Reshaping a nanobody against archaeal SRP19

The target was the signal recognition particle 19 kDa protein (SRP19) from Archaea.

Target sequence: MSDKRVVIWPTYLDKRASRKEGRRVPRRLSVKSPKLDEIRKALEKLGFEPEIESDKAYPRRWWEGGGRITVQNVNSKGELLRAVAMKIKEMRSQ

Starting nanobody, numbered sequentially rather than by an antibody scheme: QVQLVESGGGVVQPGRSLRLSCAASGSTSNIEIMGWYRQAPGKQRELVASILVDFGVTNYADSVKGRFTISRDNSKNTMYLQMNSLKPEDTAVYYCYAREGISAYSGSGEPKIYWGQGTQVTVSS

Predicted starting complex, target first:
């Protein structure tokens, strides 16, 4: 299993984004306008040590800026994104 | 309400392998994360590996990546740590842990964390 640093862009989890615009999580599991800080907090609550890269912009949405997050080697990016999306929903519902 | 029982520790020579087990019992349906911490004499307890119960996502400390593998048998509520290519620096007491998720209770408190008793791993020539 290849364990490498995973890059997470907010658009990956964004319910408002189409898959062409970068969403990587099923829309029903996604959240509206996920914030970078929410993604960081969700990852910390899931036991990861995220690093924020504030000076990066997603290519298809460069005008929005907003940074990205990286985490240490994980075995499945897809499952991690789903877990983060669901954790953000939990965090928002308090 | 959750009990964790570790086994599999011992004394081995450098380069050898050990397999730790952690059996969970009790009210385990709300457990979100399981994993292993270790504590060497004079050092702080540190994360070794963890796994997200529902998603299977694993997380490893850099010092053990490529040598250790965490896995879980859902049917038996048992988690394993396969430790290959052991080094003297891996000598420590290894603790199984489990942490509840918050979503099951929508409460305001911190998630409950459960710890095992610890099992000694000694890597010595």
């Amino acid at each position: 299993m290849s364990d490498k640093r995973v890059v997470i862009w907010p658009t990956y989890l964004d319910k408002r984004a189409s898959r062409k615009e970068g969403r990587r999580v099923p829309r029903r599991l996604s959240v509206k306008s996920p914030k970078l800080d929410e993604i960081r907090k969700a990852l910390e609550k899931l036991g990861f040590e995220p690093e924020i890269e504030s000076d990066k912009a997603y290519p298809r949405r460069w005008w929005e800026g907003g940074g990205r997050i990286t985490v240490q080697n994980v075995n499945s990016k897809g499952e991690l994104l789903r877990a983060v999306a669901m954790k953000i929903k939990e965090m928002r519902s308090q | 309400q959750v009990q964790l029982v570790e086994s599999g520790g011992g004394v081995v020579q450098p380069g050898r392998s050990l397999r730790l087990s952690c059996a969970a019992s009790g009210s385990t349906s709300n457990i979100e994360i399981m994993g292993w911490y270790r504590q060497a004499p004079g050092k702080q307890r540190e994360l070794v590996a963890s796994i997200l119960v529902d998603f299977g996502v694993t997380n490893y400390a850099d010092s053990v990546k490529g040598r250790f593998t965490i896995s879980r048998d859902n049917s038996k509520n048992t988690m394993y740590l396969q430790m290959n290519s052991l080094k003297p620096e891996d000598t420590a007491v290894y603790y199984c842990y489990a942490r509840e998720g918050i979503s099951a209770y929508s409460g305001s408190g911190e998630p409950k964390i459960y710890w095992g008793q610890g099992t000694q791993v000694t890597v010595s020539s």

Nothing was measured in a lab: every structure and every outcome here was computed.

The first design was L52->W. In the nanobody's CDR2, L52 rested against the target's L46 and F48. The modelled interface deteriorated sharply, and no reliable pose emerged. Tryptophan is just as suited to a greasy surface, so the likely trouble was its bulk.

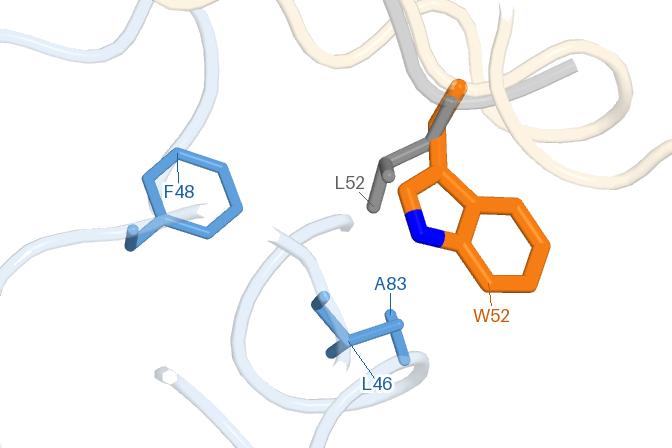
L52->W laid onto the parent's pose near L46, F48 and A83, with the old side chain gray, the new one orange and the target's residues blue. In every panel, a dashed line is a polar contact in that particular model; a bond that most other predictions lack is treated as absent in the text.

Next came V57->L, at a CDR2 valine nestled among the target's F48, E79 and L80. The modelled interface deteriorated. Leucine kept E79 and L80 but touched S76 in place of F48, and the neighboring binder residue T58 stopped packing against the target's N75. The longer side chain probably fitted less neatly.

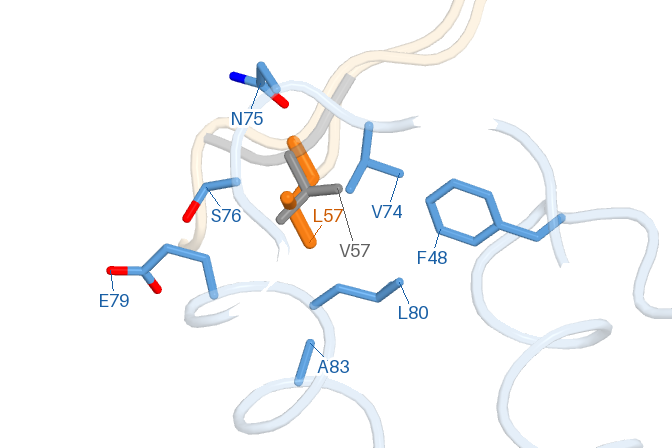
V57->L among the target's F48, S76, E79 and L80.

L52->E + S103->T paired the leucine beside the target's L46 and F48 with a CDR3 serine that had no steady contact. The result was a large deterioration, with the binder's placement uncertain. Putting a charge against hydrophobic residues was the likelier cause, though the two mutations were not separated.

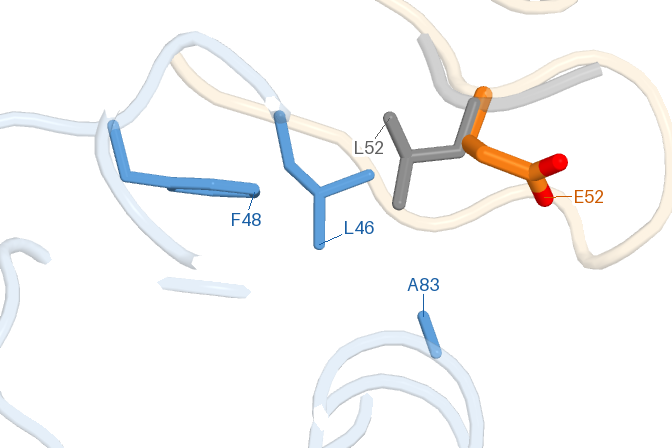
L52->E laid onto the parent's pose beside the target's L46, F48 and A83.

In I33->L + T58->I, the CDR1 isoleucine had leaned on the target's L46, while T58 lay against N75 and hydrogen-bonded to it through its own backbone. The modelled interface was essentially unchanged, and the parent stayed. L33 only grazed the target's L46 and G47, but I58 kept both interactions with N75. A backbone bond needs no hydroxyl, and isoleucine shares threonine's branched shape, which may explain the tolerance.

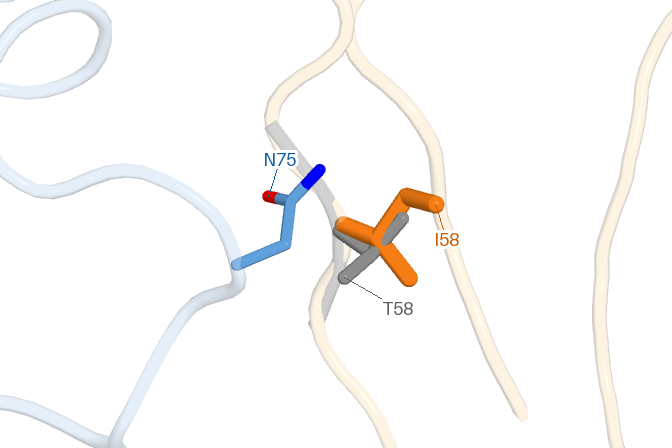
T58->I next to the target's N75.

Then came E32->Q + G107->T. In CDR1, E32 formed a salt bridge with the target's K87, although it also sat near the negative E90; G107 in CDR3 had no lasting contact. The modelled interface deteriorated badly, leaving no trustworthy pose. Losing the salt bridge could explain this, but so could restricting a flexible glycine.

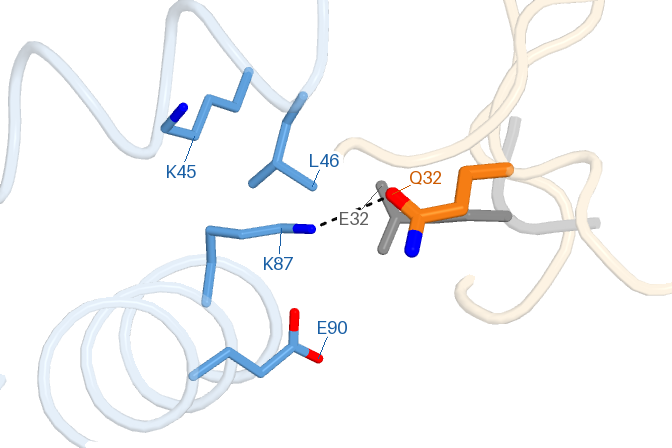
E32->Q with the target's K45, L46, K87 and E90.

G101->R changed another CDR3 glycine with no steady target contact. The modelled interface improved, and this design became the parent. The arginine only brushed the target's E90. Attraction between opposite charges may have helped, but so light a contact does not fully explain the gain.

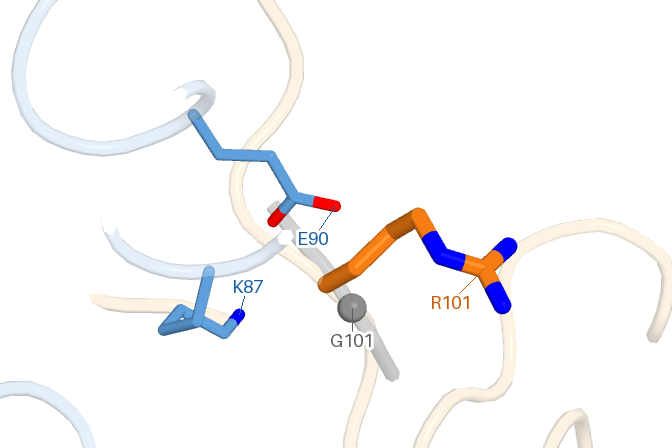
G101->R near the target's K87 and E90.

T58->Y + N59->G altered adjacent CDR2 residues. T58 lay against the target's N75, while N59 hydrogen-bonded to the backbone of G47 and packed against F48. A large deterioration of the modelled interface followed. Y58 still held N75, even adding a bond between backbones, but G59 merely skimmed the target's F48, N73 and V74. Although the binder's L52 gained contact with F48, V57 lost it, and the binder's Y60 and D62 lost hydrogen bonds to N73. Removing the asparagine side chain plausibly loosened this stretch, though the tyrosine may share the blame.

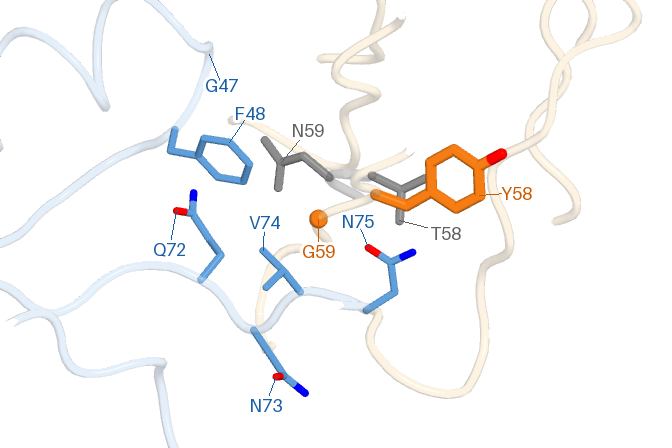
T58->Y + N59->G beside the target's G47, F48, N73, V74 and N75.

The next design was F55->H + V57->R, both in CDR2. F55 lay across R82, A83 and M86 on a target helix, and V57 sat by F48, E79 and L80. The modelled interface deteriorated greatly, and no dependable pose was found. Both mutations made hydrophobic contacts more polar, and the nearby E79 apparently did not compensate for inserting a long, charged arginine.

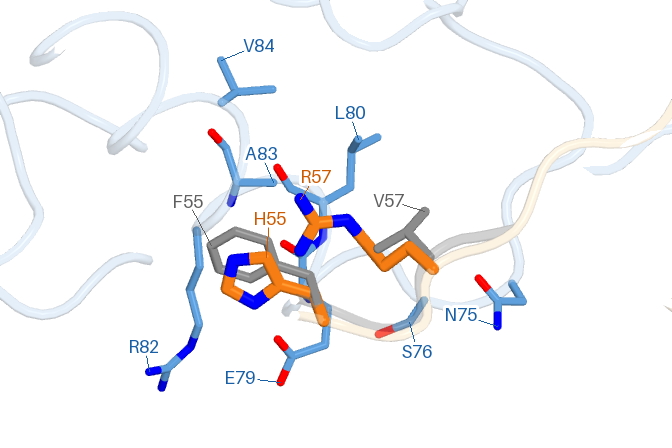
F55->H + V57->R laid onto the parent's pose near the target's E79, L80, R82 and A83.

E32->W + I33->L replaced the CDR1 residues that paired with the target's K87 and touched its L46. Here the modelled interface deteriorated steeply, with no convincing pose. Since I33->L had been tolerated in another pairing, suspicion fell on the tryptophan, which adds bulk and cannot form the salt bridge.

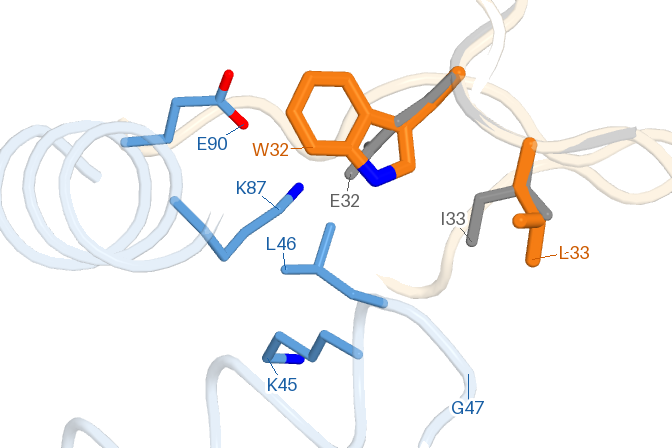
E32->W + I33->L laid onto the parent's pose by the target's L46, K87 and E90.

V57->E + N59->F changed the valine beside the target's E79 and L80 and the asparagine bonded to its G47. The deterioration was large, and the pose could not be trusted. Glutamate would bring a negative charge close to E79, while phenylalanine would replace a hydrogen bond with a bulky ring. Either could have been enough.

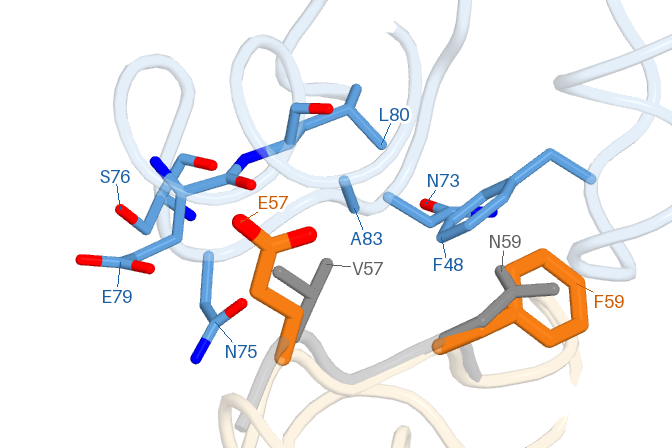
V57->E + N59->F laid onto the parent's pose among the target's F48, N73, E79 and L80.

I102->E + Y105->S lay in CDR3, where I102 rested on the target's K45 and Y105 had no consistent contact. The modelled interface improved, and both mutations were carried forward in the new parent. E102 formed salt bridges with the target's K45 and K87, despite the nearby E90. The binder's S103 now packed against E90 and hydrogen-bonded to it, while S105 still made no steady contact. An acid between lysines was an appealing explanation, but this design alone could not apportion the credit.

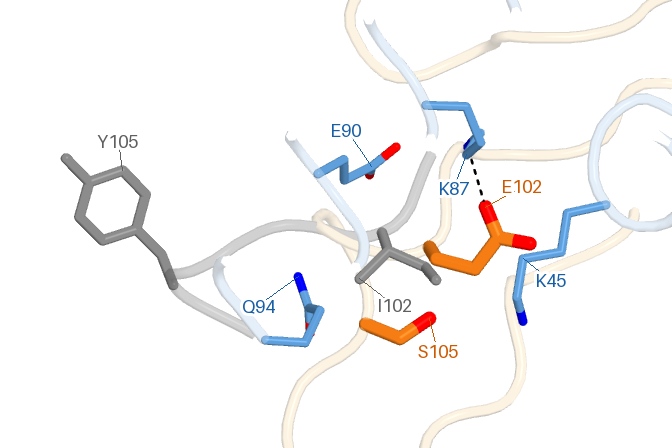
I102->E + Y105->S with the target's K45, K87, E90 and Q94.

F55->R + N59->F replaced the ring lying on the target's R82, A83 and M86, along with the asparagine at G47 and F48. The modelled interface deteriorated severely, and the binder found no reliable placement. Arginine would put a positive charge near R82 and give up the ring's packing, but N59->F had also appeared in an earlier large loss, so the cause remained ambiguous.

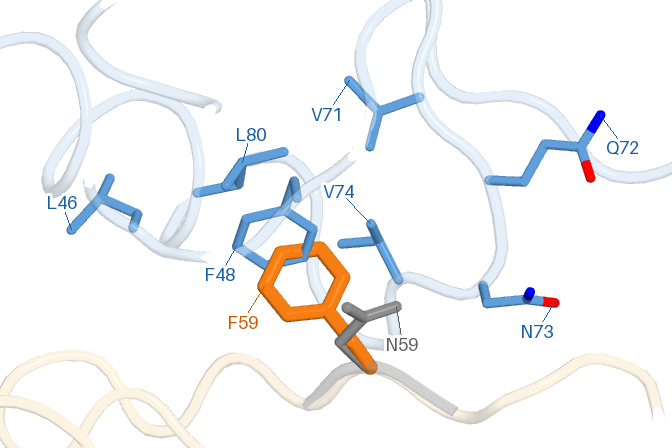
N59->F laid onto the parent's pose near the target's L46, F48, N73 and V74.

T58->R was tested alone. In this parent, T58 packed against the target's N75 and hydrogen-bonded to it through both backbone and side chain. The modelled interface deteriorated. Arginine kept the packing and the backbone bond, but the side-chain bond vanished, as did the bond from the binder's G56 to N75. Given that isoleucine had been tolerated, a compact, branched shape may matter more here than the hydroxyl.

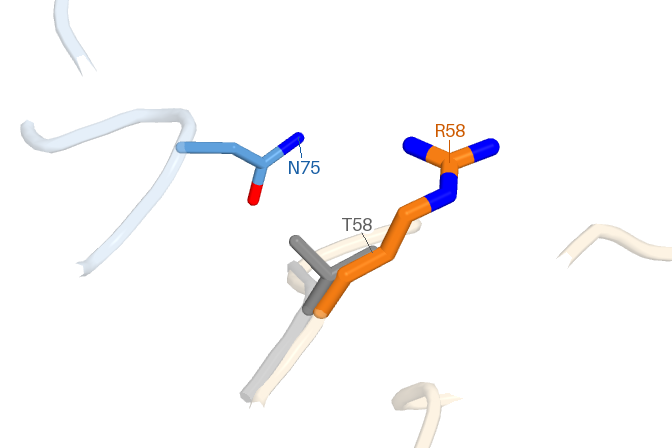
T58->R beside the target's N75.

E102->I restored the original isoleucine in place of the glutamate bridging the target's K45 and K87, while keeping S105. With that, the modelled interface deteriorated. I102 simply rested on K45, the binder's S103 lost its backbone bond to E90, and framework residue K65 left the target's N73. This reversal showed that the glutamate itself contributed, probably through charge pairing.

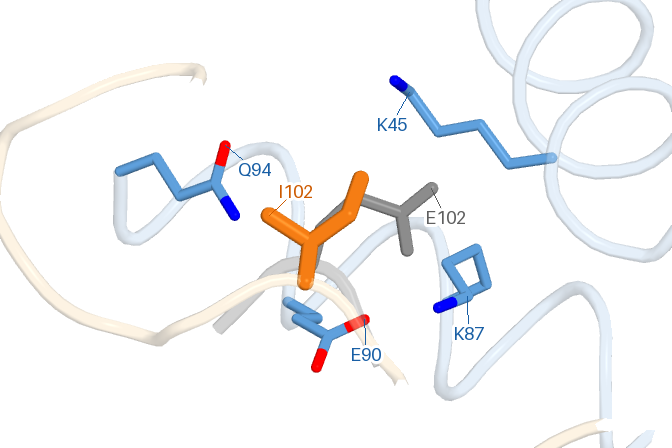
E102->I with the target's K45, K87, E90 and Q94.

R99->Q changed a CDR3 arginine that hydrogen-bonded to the backbone of the target's K45. The modelled interface improved, making this the parent. Yet glutamine hardly reached K45, and other contacts disappeared: the binder's V57 with F48, K65 with N73, and the salt bridge from E102 to K87. The contacts did not explain the gain, although removing a positive charge near the target's lysines may have helped.

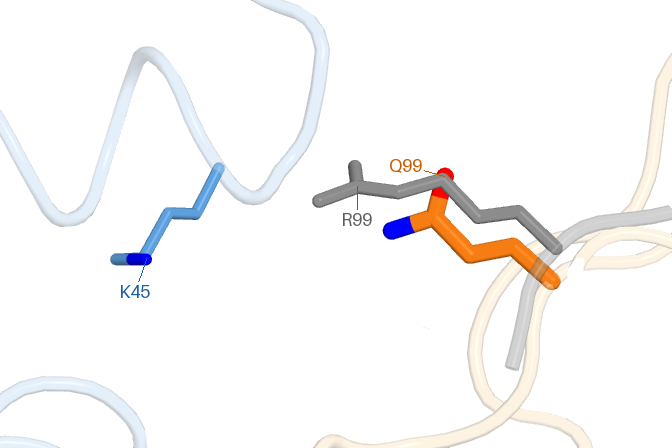
R99->Q next to the target's K45.

N59->T shortened the residue that bonded to the target's G47 backbone and leaned on F48. The modelled interface held about level, so the parent was retained. Threonine still touched F48 and bonded to the backbone of N73 instead. The binder's T58 traded its packing on N75 for a bond between backbones, and D62 came near the target's similarly charged D3. Gains and losses seemingly cancelled.

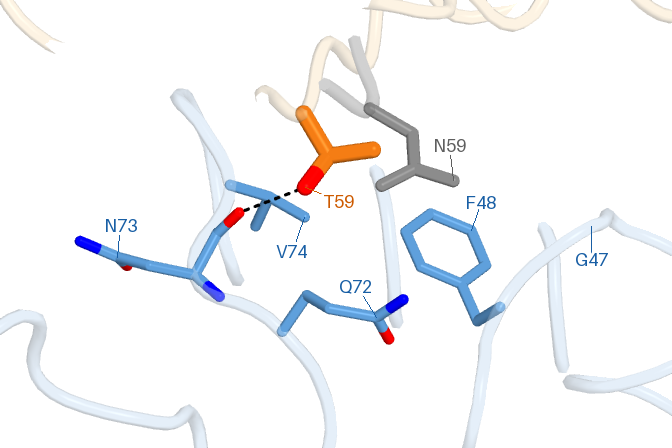
N59->T among the target's G47, F48, Q72, N73 and V74.

The best design overall carried R99->Q + G101->R + I102->E + Y105->S, all in CDR3. Its modelled interface was confidently predicted and greatly improved over the start.

Final sequence: QVQLVESGGGVVQPGRSLRLSCAASGSTSNIEIMGWYRQAPGKQRELVASILVDFGVTNYADSVKGRFTISRDNSKNTMYLQMNSLKPEDTAVYYCYAQERESASSGSGEPKIYWGQGTQVTVSS

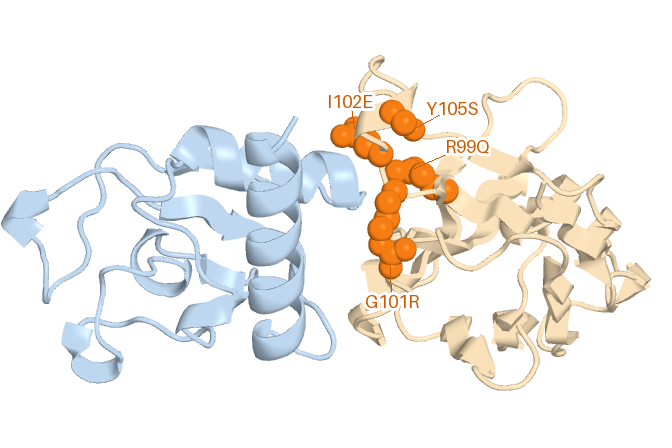
The whole final complex, with the target pale blue, the binder pale orange and the side chains that differ from the start as orange spheres.

The predictions favor a binder with closely fitted hydrophobic side chains: I33 and L52 against the target's L46, F55 over its R82, A83 and M86, and V57 among its V74, E79 and L80. Beside these, they favor backbone bonds from the binder's G56 and T58 to the target's N75, a compact, branched residue at 58, and a small polar residue at 59, asparagine or threonine, that touches F48 and bonds to the target's backbone.

Around the target's lysines, the predictions favor acids, with the binder's E32 facing K87 and E102 pairing with K45 while also bonding to Q94. They prefer glutamine to arginine at binder position 99, and arginine to glycine at 101. They argue against larger side chains at 52 and 57 and against arginine at 58. Less certainly, because these mutations came in pairs, they discourage charges at 52, 55 or 57, losing the acid at 32, and glycine or phenylalanine at 59.